# Shaping a minibinder against a UPF0102 protein

The target is COU86_00570, a UPF0102 protein from Candidatus Roizmanbacteria, or possibly one domain of it. Its site combines a helix, an adjacent strand and nearby loops.

Target sequence: MGKNNLVTGKIGENLSASYLIDHGFEIINRNFYSRWGEIDLIAKKDNKVYFFEVKTRIGTDKGQPYEAVNYYKLIGLKRAINYYLLKNKLNDCKLSLEIISVELNSDKSLKKLKIYQGPEMR

Starting minibinder, 78 residues: MEKYYVALISKIKGNKTSIIRAYRGKDEDAVVEKAKKFAKKQPDDMIASIYAYEKDDDGKSYEIKEEKKFKLKKKKKK

Computed backbone of the complex, before any changes:
Amino acid sequence: MGKNNLVTGKIGENLSASYLIDHGFEIINRNFYSRWGEIDLIAKKDNKVYFFEVKTRIGTDKGQPYEAVNYYKLIGLKRAINYYLLKNKLNDCKLSLEIISVELNSDKSLKKLKIYQGPEMR
Amino acid sequence: MEKYYVALISKIKGNKTSIIRAYRGKDEDAVVEKAKKFAKKQPDDMIASIYAYEKDDDGKSYEIKEEKKFKLKKKKKK
Repeated sequence: MGKNNLVTGKIGENLSASYLIDHGFEIINRNFYSRWGEIDLIAKKDNKVYFFEVKTRIGTDKGQPYEAVNYYKLIGLKRAINYYLLKNKLNDCKLSLEIISVELNSDKSLKKLKIYQGPEMR
Repeated sequence: MEKYYVALISKIKGNKTSIIRAYRGKDEDAVVEKAKKFAKKQPDDMIASIYAYEKDDDGKSYEIKEEKKFKLKKKKKK
């Protein structure tokens, strides 16, 4: 049970990385760890740094595309972004935090991939 | 011990906030001023989150010492 979830998540991350490369992004980092959270993919395009959270599900799941992130997850993601900026000494940075939603068929082939700009938070 | 400040600057549109710029530096006032100057150039309402960090004694990570939020631009009057 847990092994299938890990495999599904890894497939989603790999498909997301391939999609980004195909669309002109340079992958800078994968699974960037900090004590506050992990950023799944970090990529650069047109002098802007993109921080991606990848959400993967199997296609018989009727859940809505998920662009919202719970409050505590968002806090962790922001702190992980800060850590990236600190470690890489980025004094002035255009950036965005985005969600990649990956839907797989039952055979784990790609069914749908969509990118949502910025999780909704007040 | 090294101390750093990060400003994460977000635009506000309806119920959505989106991070669009970050500034990092050793001088809090300078980082805040950069955030204010950036926000003045934007058409949207903006929020800044300002974070203060110190390196841990082990040098492996940073410790968050302070977090402040404030609006950088008001809605257009009319």

The binder's second strand pairs with the target strand around C93 and L95, while its sheet covers the target helix around N82 and L86. All structures and binding effects here are computed and would need testing in the laboratory. Each step mutates the binder and is compared with the baseline, the best design so far.

## 1. What do L8Y and Y62H do together?

Predicted affinity decreases sharply, and the binder has no reliable placement. L8 originally rests against the target's K78 and N82, and Y62 against its Y83 and L86. Tyrosine may crowd the helix, but either mutation could be responsible.

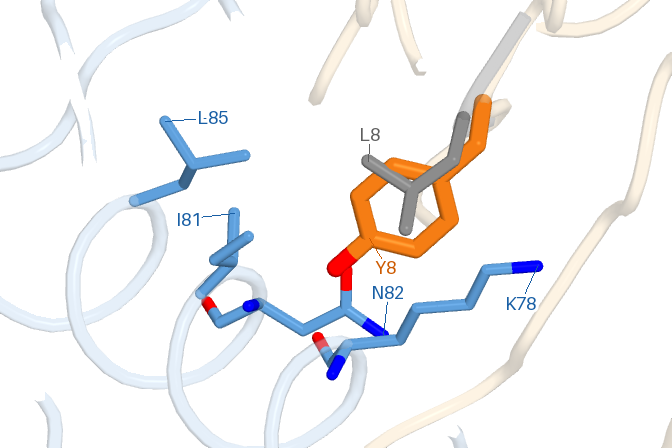
L8Y overlaid on the baseline pose near target K78, I81, N82 and L85, with the old side chain gray, the new one orange and target residues blue. The close-ups each come from a single predicted structure, whose polar contacts are dashed; the discussion ignores those that don't recur across predictions.

## 2. How does A22Y fare with Y62G?

The pair brings a large decrease in predicted affinity and an uncertain pose. A22 shares a backbone hydrogen bond with target C93, where a bulky ring could force the strands apart. Glycine also removes the ring at 62, so the cause is unresolved.

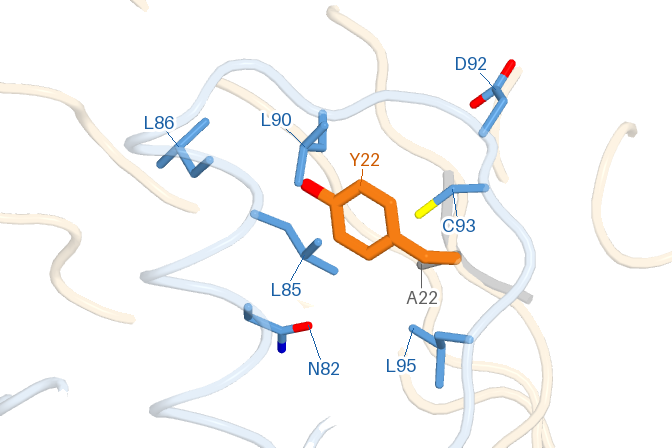
A22Y among target L85, L86, C93 and L95.

## 3. What happens with E67D?

Predicted affinity holds about steady, and the baseline stays. The shorter acid in this loop hardly reaches target R79, giving up a salt bridge. Binder E63 forms one with R79 instead, which may compensate.

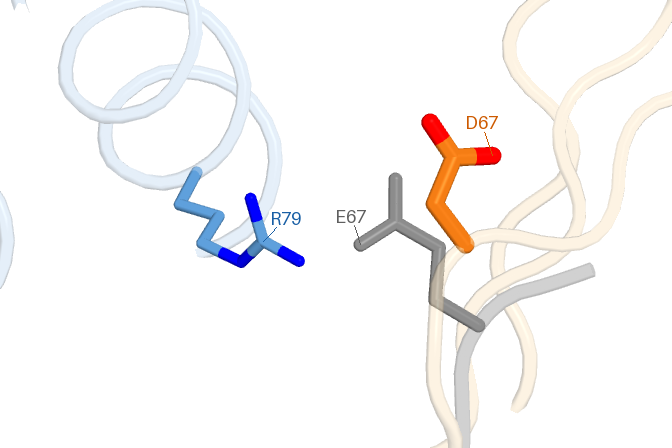
E67D beside target R79.

## 4. What is the effect of I19R?

Predicted affinity decreases steeply, with no dependable pose. I19, on the pairing strand, lies against target K78 and L95. Arginine probably suits neither the leucine's nonpolar surface nor the lysine's positive charge.

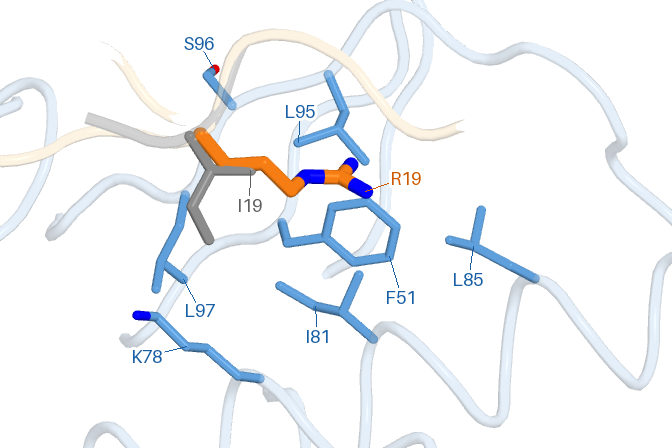
I19R overlaid on the baseline pose near target K78, I81 and L95.

## 5. What follows from G14H and Y53L?

Predicted affinity decreases greatly, and the placement becomes unclear. G14 has no lasting target contact, whereas Y53 hydrogen-bonds to target N82 and touches L86. Leucine cannot make that bond, though replacing a flexible loop glycine could also strain the binder.

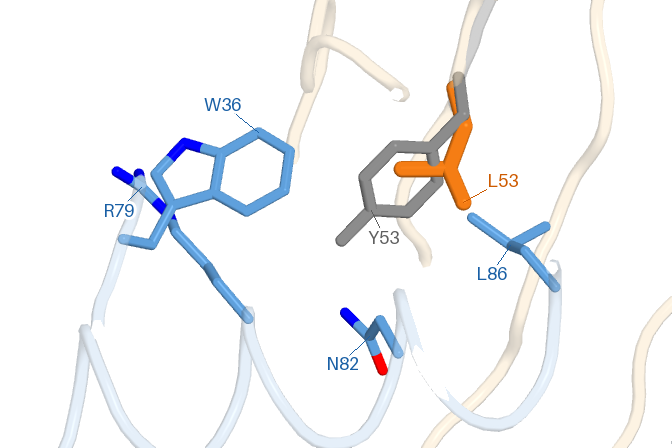
Y53L overlaid on the baseline pose near target W36, N82 and L86.

## 6. What does R21H change?

Predicted affinity increases, and R21H enters the baseline. On the pairing strand, a salt bridge to target D92 becomes a hydrogen bond, and histidine touches C93 as well as K94. A compact, largely neutral ring may sit better beside that lysine. The gain comes despite lost contacts with target R35 and Y83.

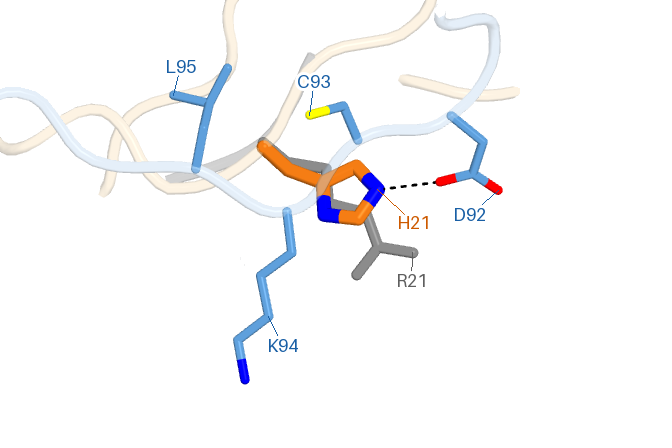
R21H beside target D92, C93 and K94.

## 7. How does V6F compare?

There is a large decrease in predicted affinity. Phenylalanine keeps the first-strand valine's contacts with target N82 and L86 and adds L85. These contacts do not explain the loss, though the ring may be too bulky against the helix.

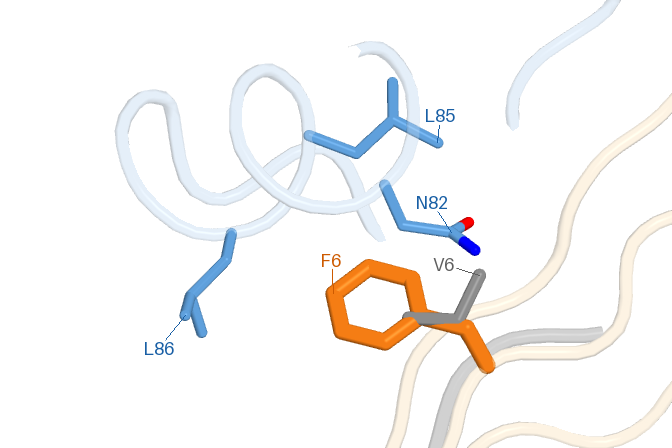
V6F against target N82, L85 and L86.

## 8. What comes of K11R?

Predicted affinity is essentially unchanged, so K11 stays. This first-strand lysine has no steady partner, and arginine only grazes target Q117. Exchanging positive residues at the rim seems to matter little.

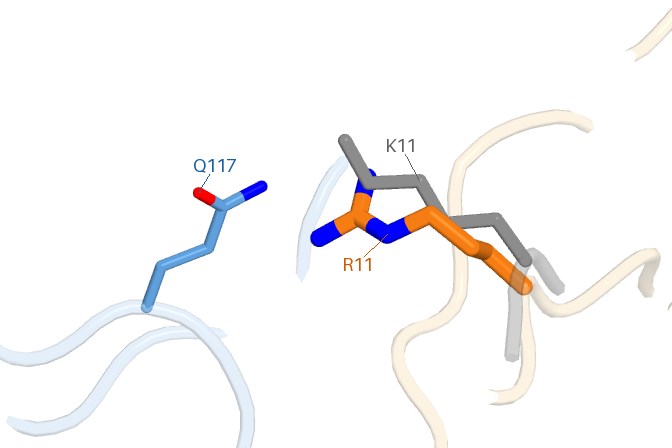
K11R near target Q117.

## 9. What does R24D do?

Predicted affinity decreases drastically, leaving no trustworthy pose. R24, on the pairing strand, lies along the end of the target helix and the following loop, with backbone and side-chain hydrogen bonds to N91. Aspartate has less reach and may be repelled by backbone oxygens or nearby target D92.

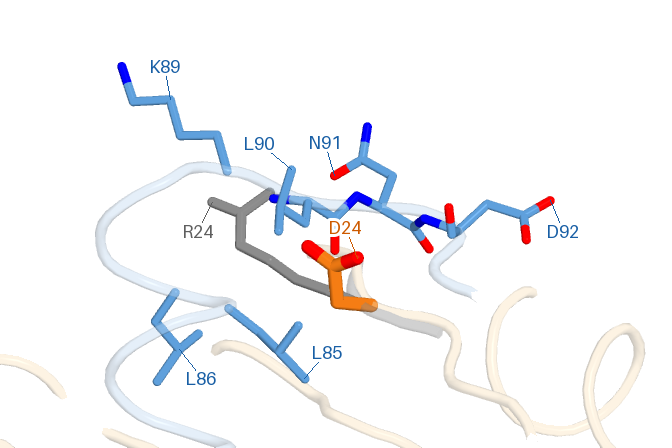
R24D overlaid on the baseline pose near target L86, K89, N91 and D92.

## 10. What happens with H21G?

The decrease in predicted affinity is large, and the pose is uncertain. Glycine removes the side chain that bonds to target D92 and touches C93 and K94. Its flexibility may also loosen the pairing strand.

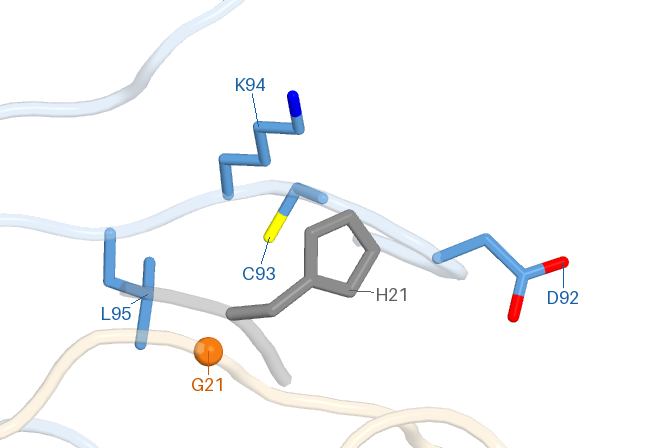
H21G beside target D92, C93 and K94.

## 11. How do Y23F and Y51E fare?

Predicted affinity barely moves, and neither mutation is kept. F23 leans on target D92 as the tyrosine does. On the third strand, E51 trades a ring contact with target N82 for a hydrogen bond and adds a salt bridge to R79, yet the pair brings no net gain.

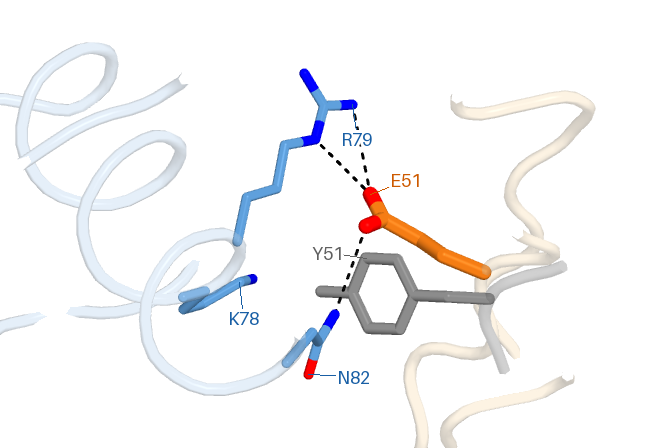
Y51E near target K78, R79 and N82.

## 12. What do L8Q and I20V do together?

Predicted affinity increases, and both join R21H in the baseline. Where leucine only touches target K78 and N82, glutamine hydrogen-bonds to the K78 backbone and to N82. V20 preserves the backbone bond to target L95, while binder E67 gains a salt bridge with K78. An amide plausibly suits this polar patch, but neither mutation is tested alone.

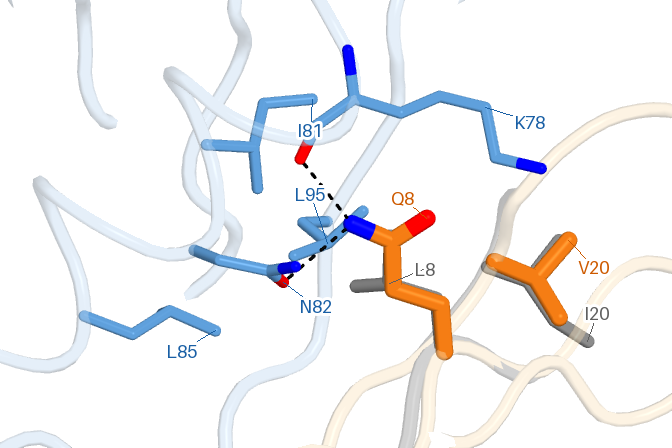
L8Q and I20V with target K78, N82 and L95.

## 13. What is the effect of R24E?

Predicted affinity decreases heavily, and no pose is convincing. The baseline arginine touches target L85, L86 and K89 and bonds to N91. Glutamate reaches farther than aspartate but fares similarly, which points toward negative charge as the problem.

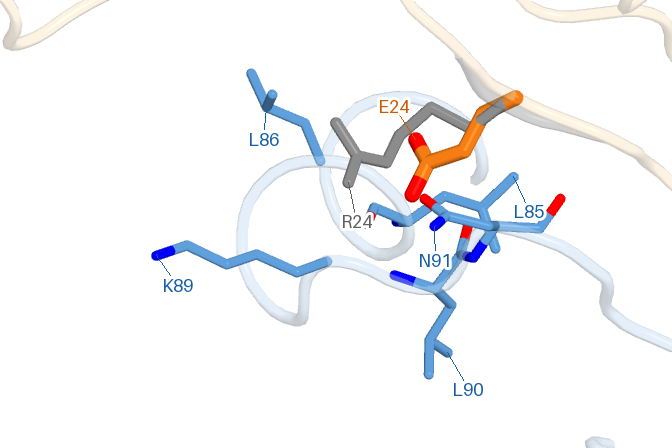
R24E overlaid on the baseline pose near target L85, L86, K89 and N91.

## 14. What follows from I19K and Y62A?

A steep decrease in predicted affinity results, with no settled placement. I19 now nestles against target L95, S96 and L97, and Y62 touches R35. A charge among those leucines is the likely cause, given I19R, although Y62A may contribute.

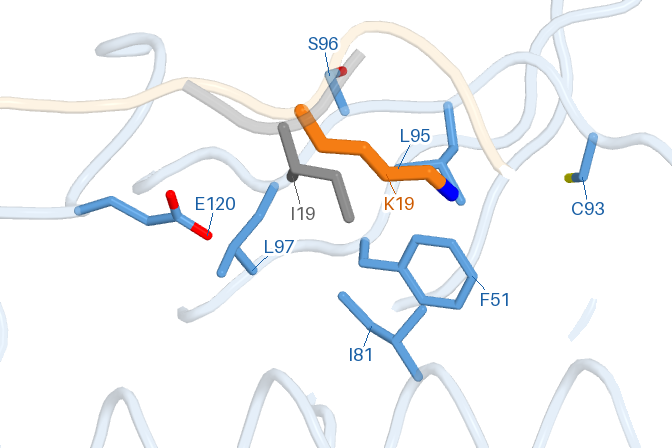
I19K overlaid on the baseline pose near target L95, S96 and L97.

## 15. What does A22S change?

Predicted affinity decreases sharply. The backbone bond to target C93 survives, but binder I19 loses touch with S96 and L97. Serine's hydroxyl may be poorly accommodated near target L85 and L95, making even this small change costly.

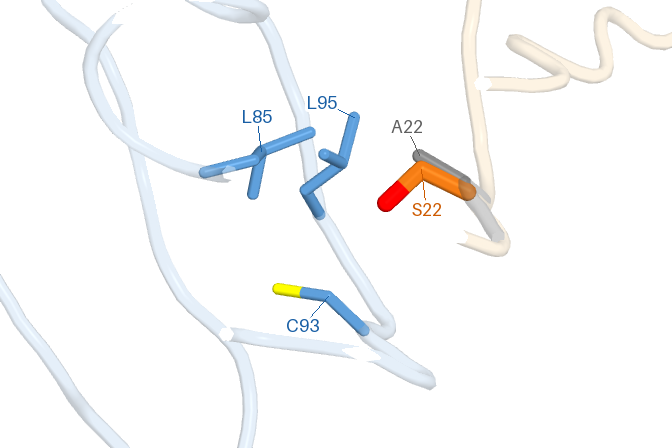
A22S among target L85, C93 and L95.

## 16. How does R24Q compare?

Predicted affinity stays about level, and R24 remains. Glutamine keeps the backbone pairing with target N91 and replaces arginine's other hydrogen bond with bonds to the L85 and L90 backbone. The position seems to need a hydrogen-bond donor, which both acids lack, more than a positive charge.

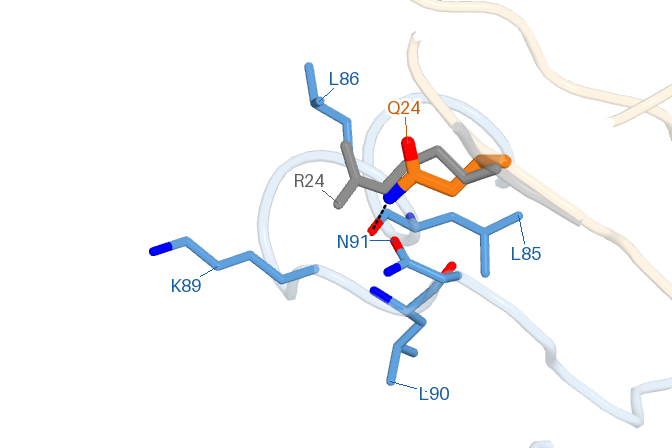
R24Q near target L85, L90 and N91.

## 17. What comes of Y62E?

Predicted affinity shows no real change, so the baseline stands. On the fourth strand, a ring contact with target R35 becomes a salt bridge. The ring appears dispensable here, which hints that the partner mutations mattered more in steps 1, 2 and 14.

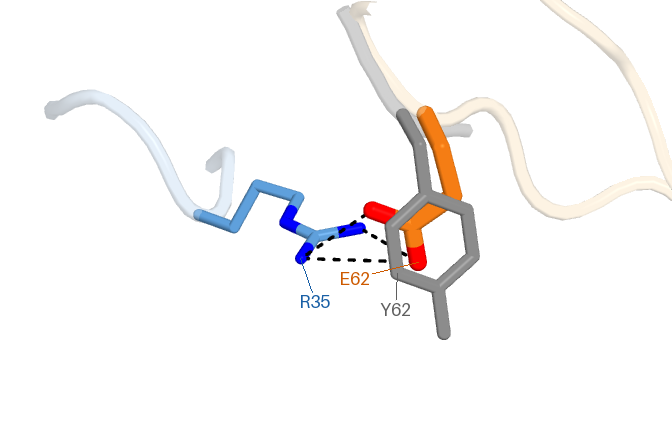
Y62E beside target R35.

## 18. What happens with T17K?

Predicted affinity decreases greatly, and the pose is no longer reliable. T17, on the pairing strand, hydrogen-bonds to target E120 and touches R122. Lysine could in principle pair with E120, but may be too long or be repelled by R122.

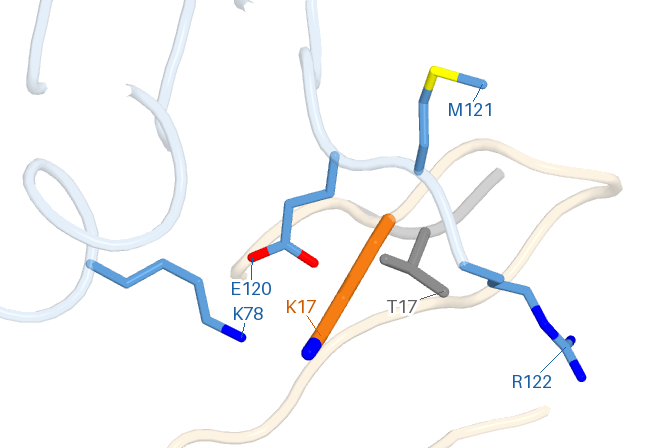
T17K overlaid on the baseline pose near target E120 and R122.

## 19. What does E63L do?

Predicted affinity decreases, and E63 stays. This fourth-strand glutamate forms a salt bridge with target R79, whereas leucine merely brushes R79 and W36. Binder Y51 also loses contact with R79. The missing charge pair probably accounts for the decline.

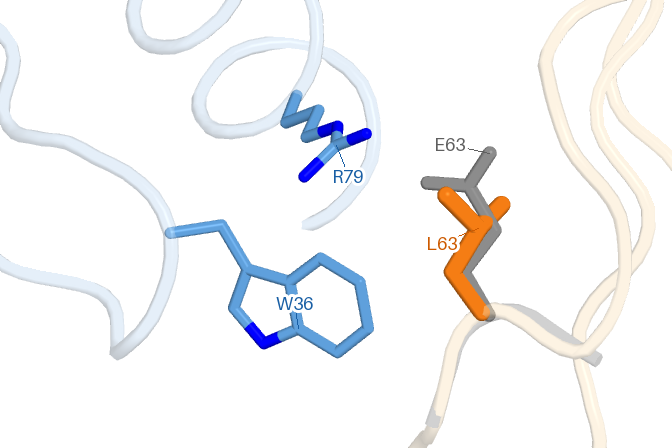
E63L near target W36 and R79.

## Which design comes out best?

The design from step 12, carrying L8Q, I20V and R21H, has higher predicted affinity than the start and a confidently modelled interface.

Final sequence: MEKYYVAQISKIKGNKTSIVHAYRGKDEDAVVEKAKKFAKKQPDDMIASIYAYEKDDDGKSYEIKEEKKFKLKKKKKK

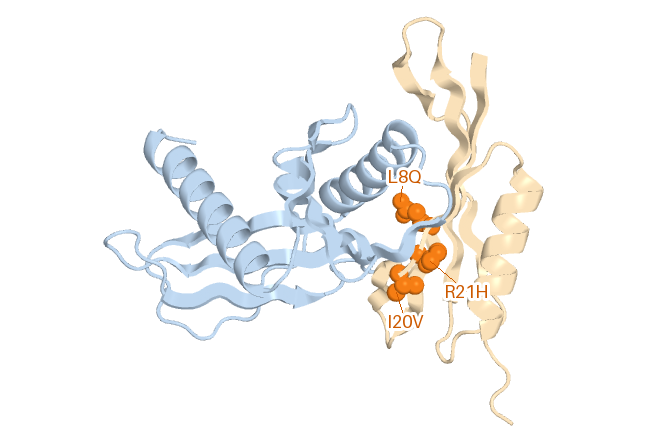
The final complex, with the target pale blue, the binder pale orange and the mutated side chains as orange spheres.

## What does this target want from a binder?

The predictions favor a strand whose backbone at binder positions 20, 22 and 24 pairs with target L95, C93 and N91. Along it, they prefer threonine at 17, nonpolar isoleucine at 19, histidine at 21, small alanine at 22, and a donor such as arginine or glutamine at 24.

Against the target helix, they favor compact valine at binder position 6 and an acid at 63 facing R79. Glutamine at 8 and tyrosine at 53, both bonding to N82, also appear suitable, though that evidence comes from paired mutations. Binder positions 11, 62 and 67 tolerate some substitutions.

The predictions argue against a bulky ring at 6, lysine at 17, positive charge at 19, glycine at 21, serine and probably larger residues at 22, acids at 24, and leucine at 63.